The surface this nanobody covers is mostly the face of a β-sheet, where hydrophobic side chains lie among charged ones, bordered by a loop and an acidic stretch of helix. It belongs to the small ribosomal subunit protein bS6. All structures and binding effects described here are computed predictions, not experimental results.

Target sequence: MDRFYEVMFIVRPDLAEEEVDKIIASLEQTVTNGGGTIRSTEKMGRRKLAYLVRKFSEGNYILLTVDADGPLVAELERRLRVTEQVIKFITVRMDEEEKRLNKIKAIRASRTKVSDQPAAVEAAEAPAAPAAQEESAPASA

Starting nanobody: QLQLVESGGGLVQAGGSMRLSCAASRNVAYMIMGWHRQAPGKQRELVAKILLTSQYVADSVKGRFTISRDNTKNTVYLQMNSLKVEDTAVYYCAAVDLMFEEEYWGQGTQVTVSS

Residues are numbered sequentially along each chain, not by an antibody scheme. At the start, the binder's CDR1 lies by target R47 and Y61, its CDR2 by target E6 and M94, and its CDR3 by target I10 and I90. Each step mutates the incumbent, the best design so far, and is judged against it.

Problem: Binder T53, in CDR2, hydrogen-bonds to target E6. What does T53→H do?

Solution: The mutation is predicted to be beneficial, and H53 joins the incumbent. In a shifted pose, it makes a backbone hydrogen bond to target E6, rests against F4 and T65, and hydrogen-bonds to S40. The larger polar ring probably reaches parts of the target that threonine cannot.

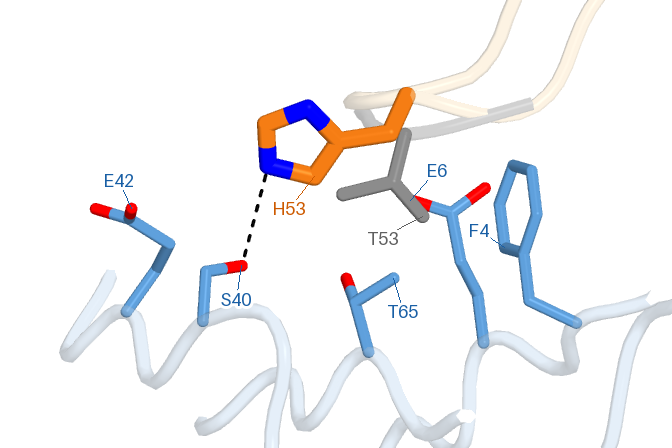
T53→H with the old binder laid onto the new pose, showing the old side chain in gray, the new one in orange, and target F4, E6, S40, E42 and T65 in blue. Throughout, dashed lines are the polar contacts of just the one model drawn; a bond that most other predictions lack is treated as absent in the text.

Problem: Next door, binder S54 touches target F4 and M94 and forms hydrogen bonds with E6, including one through the backbone. How does S54→H fare?

Solution: It is computed to be unfavorable. H54 keeps only target M94, which suggests that a ring does not fit where the small serine bonds to E6.

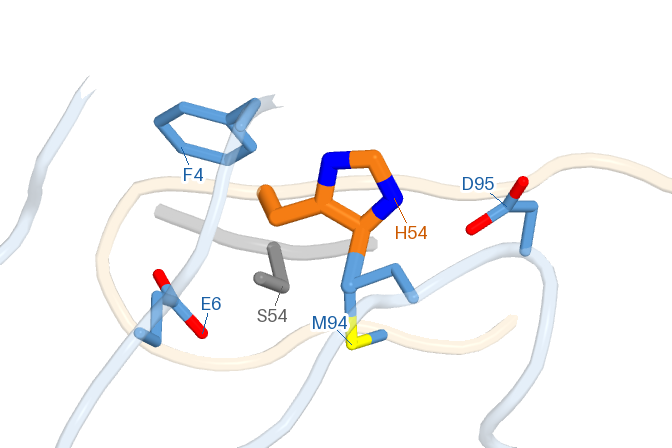
S54→H beside target F4, E6, M94 and D95.

Problem: Binder Y30, in CDR1, lies against target M8, R47 and Y61, while binder Y56, in CDR2, meets target E98. What comes of pairing Y30→F with Y56→R?

Solution: Together they are expected to reduce affinity. F30 keeps target M8 and Y61 but loses R47, and R56 forms a salt bridge with target E98. The new charge pair apparently does not repay what is lost, though neither mutation can be blamed alone.

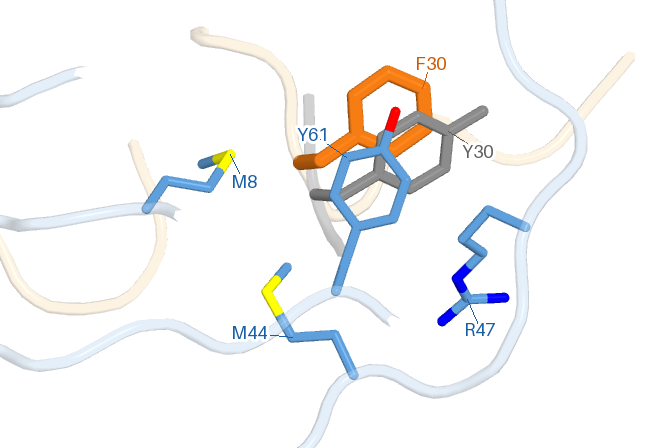
Y30→F among target M8, M44, R47 and Y61.

Problem: What if binder Y56, resting on target E98, changes alone, as Y56→E?

Solution: The change is predicted to be deleterious. E56 only grazes target M94 and D95, and binder H53 slips off target F4 and T65. Repulsion from the acidic helix is a plausible cause, as is the loss of the aromatic ring.

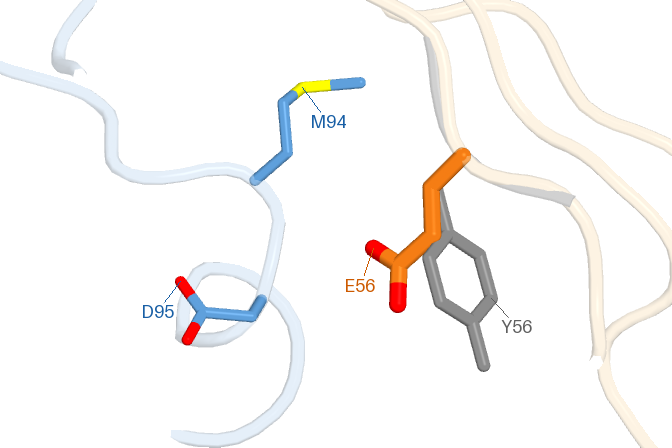
Y56→E near target M94 and D95, with the old binder laid onto the new pose.

Problem: In CDR2, binder L51 contacts target E6 and V92, and binder S54 contacts target F4, E6 and M94. What happens with L51→V and S54→V together?

Solution: This pair is computed to be strongly unfavorable. Both valines touch only target M94, and the hydrogen bonds from position 54 to E6 disappear. Branching close to the backbone may disturb how CDR2 sits on the sheet, but the two effects cannot be separated.

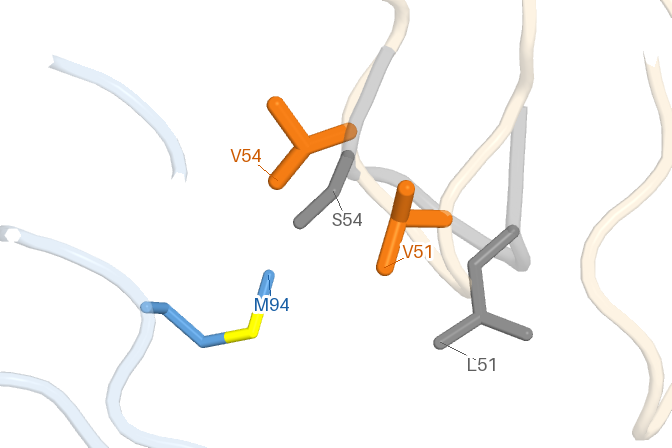
L51→V and S54→V by target M94, with the old binder laid onto the new pose.

Problem: Binder K49, in CDR2, leans on target M94 and forms a salt bridge with E98. What is the effect of K49→L?

Solution: It is expected to reduce affinity sharply. The salt bridge is gone, the leucine meets target I104 instead, and binder L51 leaves target E6 and V92. The lysine's charge probably helps position the binder against the helix.

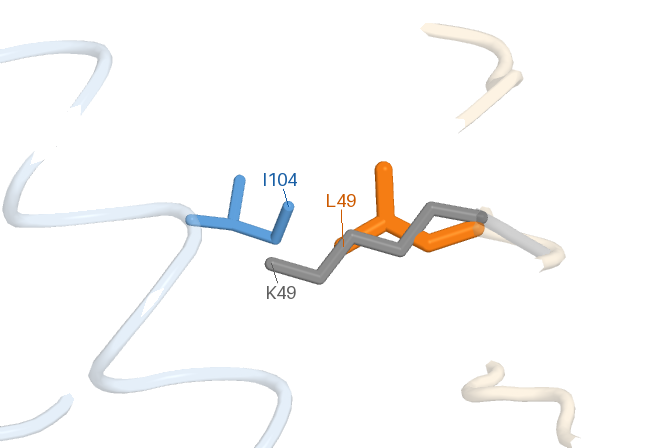
K49→L with target I104, the old binder laid onto the new pose.

Problem: Binder D97, in CDR3, makes only glancing contact with target Y61. Does D97→G matter?

Solution: The mutation is predicted to be strongly deleterious. Glycine has no lasting contact with the target, and the small contact changes elsewhere do not explain so large an effect. Aspartate may support the shape of CDR3, which a flexible glycine would loosen.

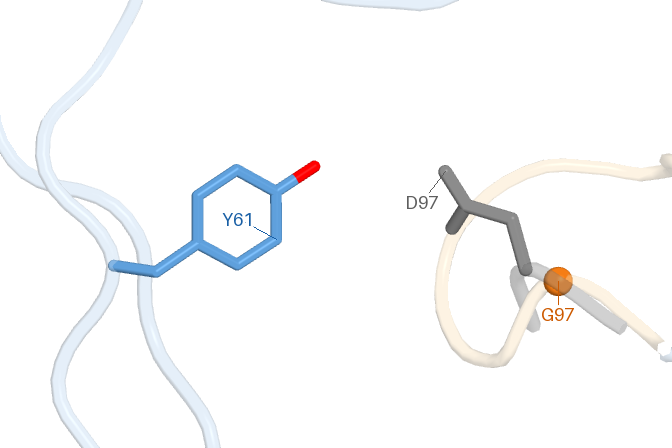
D97→G near target Y61.

Problem: Binder Y30 sets its ring against target M8, R47 and Y61. How does the smaller side chain of Y30→V compare?

Solution: The swap is predicted to be neutral, and the incumbent keeps Y30. Valine touches the same target residues and adds M44, so an aromatic ring seems unnecessary here.

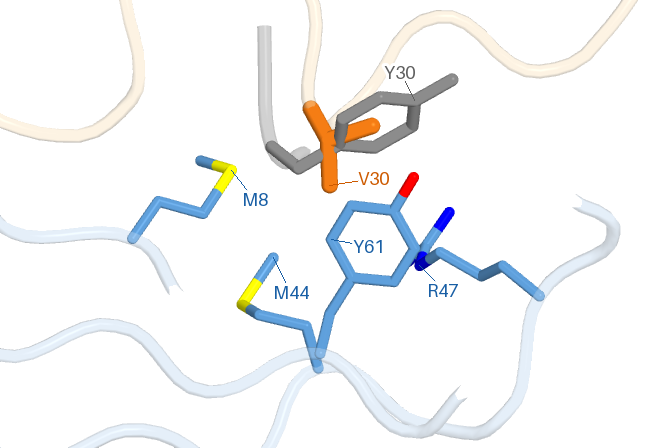
Y30→V among target M8, M44, R47 and Y61.

Problem: Binder F100, in CDR3, nestles among target I10, L49, A50, Y51, V53 and K88. What follows from F100→H?

Solution: The result is computed to be highly unfavorable. No reliable pose emerges, so the new contacts cannot be described. A polar ring is probably a poor match for this largely hydrophobic pocket.

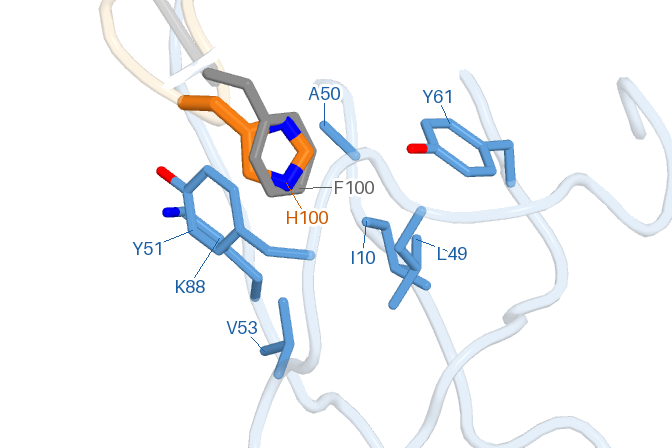
F100→H with target I10, L49, A50, Y51, V53, Y61 and K88.

Problem: In that same pocket, between the target's sheet and loop, what does binder F100→I do?

Solution: It is expected to reduce affinity, though less than histidine does. Isoleucine holds on to target L49, A50 and Y51 but loses I10, V53 and K88. Taken together, the two variants suggest that the pocket needs both hydrophobicity and the reach of a phenyl ring.

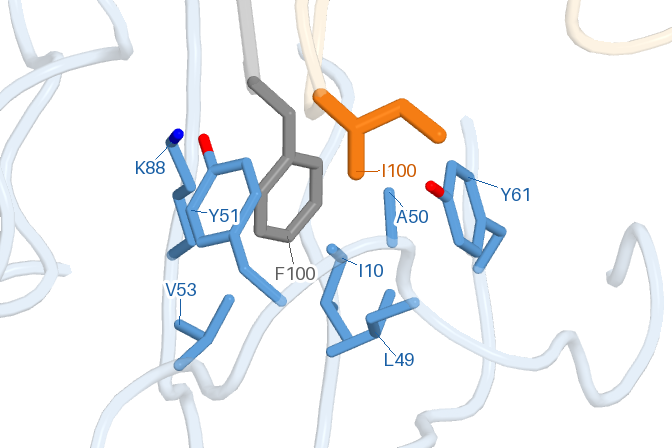
F100→I with target I10, L49, A50, Y51, V53, Y61 and K88.

Problem: In CDR2, binder I50 just brushes target M94, and binder L51 sits on target E6 and V92. How do I50→M and L51→F fare together?

Solution: The pair is computed to be favorable, and both mutations enter the incumbent. M50 remains at the fringe of target M94, while F51 keeps target E6 and V92 and adds M8. Binder H53 also trades its hydrogen bond to target S40 for one to E42. Broader coverage of the sheet by the ring is a plausible reason, but this step does not isolate either mutation.

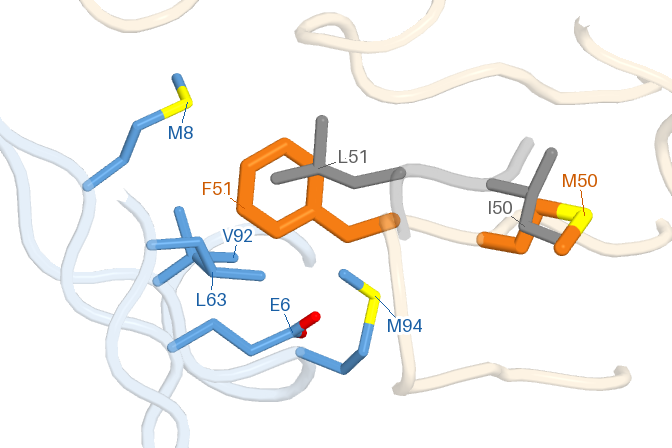
I50→M and L51→F with target E6, M8, L63, V92 and M94.

Problem: Binder L52, in CDR2, now touches target M44 and L63 and makes a backbone hydrogen bond to E6. What does L52→V bring?

Solution: It is expected to enhance affinity, and V52 is carried forward. Valine keeps target M44 and L63 but gives up the hydrogen bond, while binder K49 and H53 gain contact with target E98 and E6, respectively. The shorter side chain may let its neighbors settle closer.

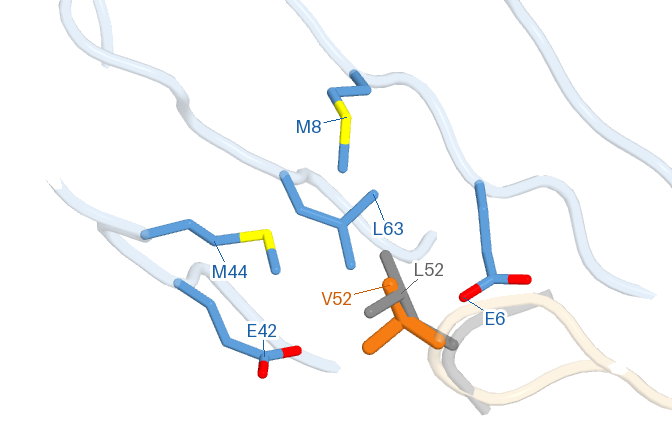
L52→V with target E6, M8, E42, M44 and L63.

Problem: Binder Y30 still lies on target M8, R47 and Y61. What happens when Y30→D puts a negative charge there?

Solution: The effect is predicted to be neutral, so tyrosine stays. Aspartate touches target M8 and Y61 but forms no salt bridge with R47. As with valine, the position appears tolerant of quite different chemistry.

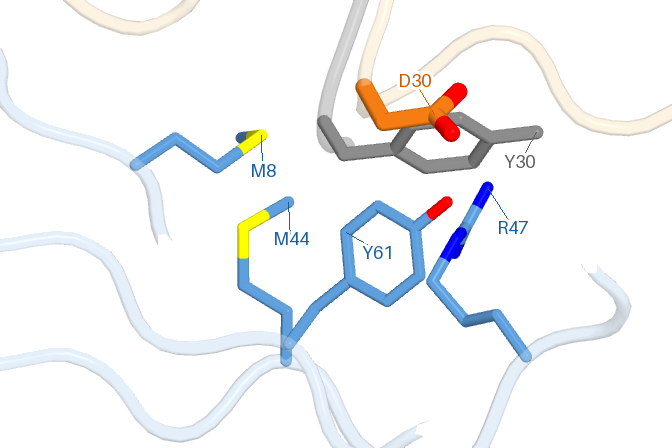
Y30→D among target M8, M44, R47 and Y61.

Problem: Binder M99, in CDR3, reaches among target M8, I10, Y61, K88, F89 and I90. How does the design respond to M99→S?

Solution: The mutation is predicted to be severely deleterious. Serine retains only target K88, to which it gains a backbone hydrogen bond. That is probably poor compensation for leaving a hydrophobic patch uncovered.

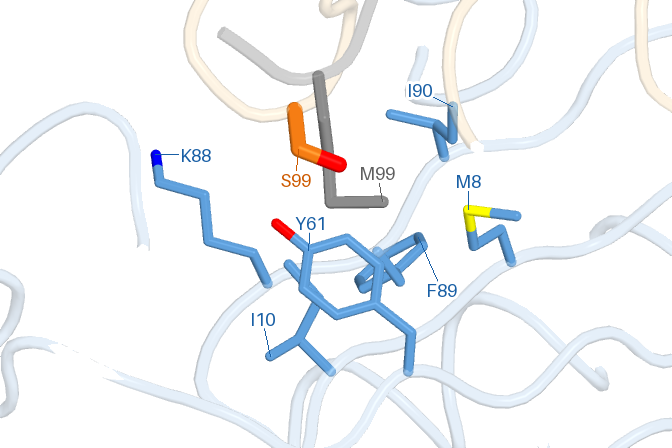
M99→S with target M8, I10, Y61, K88, F89 and I90.

Problem: Binder E101, in CDR3, skims target E125 in the C-terminal tail. What does E101→L change?

Solution: It is expected to leave affinity about the same, and the incumbent retains E101. The leucine makes only faint contact with target A137, so this position seems to contribute little with either side chain.

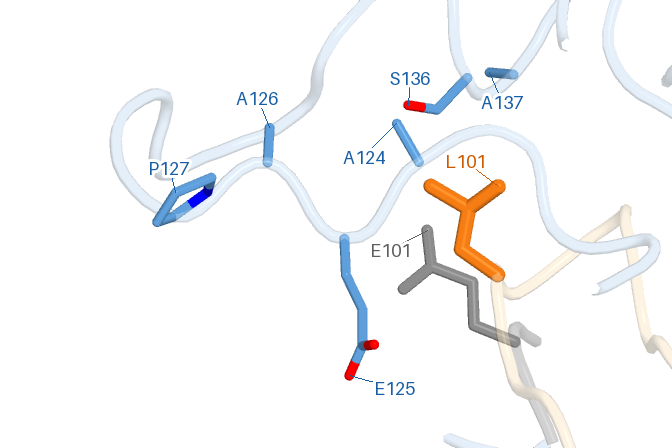
E101→L near target A124, E125, A126, P127, S136 and A137.

Problem: Binder F51 covers target E6, M8 and V92. Where does F51→I lead?

Solution: It is computed to be strongly unfavorable. Isoleucine loses those sheet contacts and touches target M94 instead, as valine did earlier. With M50 unchanged, this comparison isolates position 51, and it suggests that a β-branched side chain sits poorly where the flat ring fits.

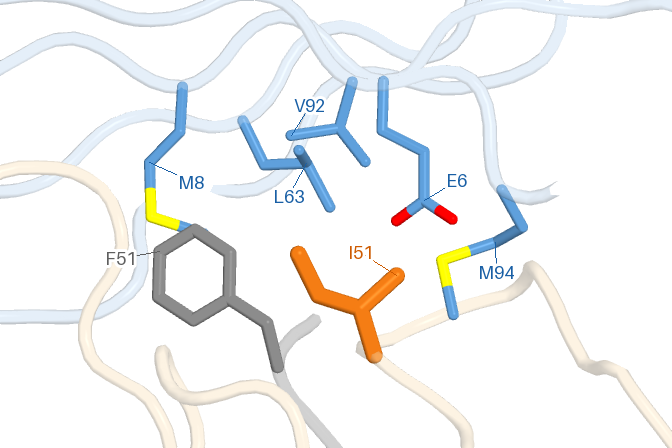
F51→I with target E6, M8, L63, V92 and M94.

The best design overall carries I50→M, L51→F, L52→V and T53→H, all in CDR2. Together they are expected to enhance affinity greatly over the start, and the interface is predicted with confidence.

Final nanobody: QLQLVESGGGLVQAGGSMRLSCAASRNVAYMIMGWHRQAPGKQRELVAKMFVHSQYVADSVKGRFTISRDNTKNTVYLQMNSLKVEDTAVYYCAAVDLMFEEEYWGQGTQVTVSS

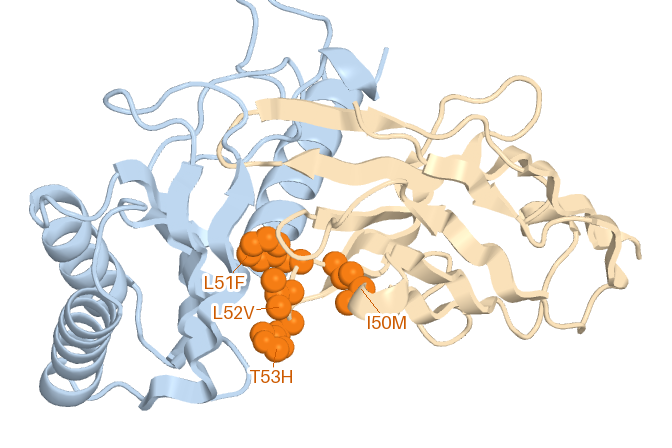
The whole final complex, with the target in pale blue, the binder in pale orange and the side chains that differ from the start as orange spheres.

Against this target, the predictions favor hydrophobic anchors in CDR3 and a closely fitted CDR2. In CDR3, that means a long nonpolar side chain like M99 over target M8, I10 and I90, and a phenyl ring at position 100 against the target loop from L49 to V53. Binder D97 is worth keeping despite its scant contact, perhaps for the shape of the loop.

In CDR2, they favor a positive K49 facing target E98, an aromatic F51 over target M8 and V92, and a compact V52 against target M44 and L63. A polar ring at binder position 53 and a small serine at 54 supply hydrogen bonds around target E6 and E42, while binder Y56 rests on target E98 and hydrogen-bonds to N102.

Binder positions 30 and 101 tolerate the single mutations tried, without gain. The predictions argue against shrinking the CDR3 anchors or making them polar, and against glycine at binder position 97, loss of the charge at 49, β-branching at 51, bulk at 54 and a negative charge at 56.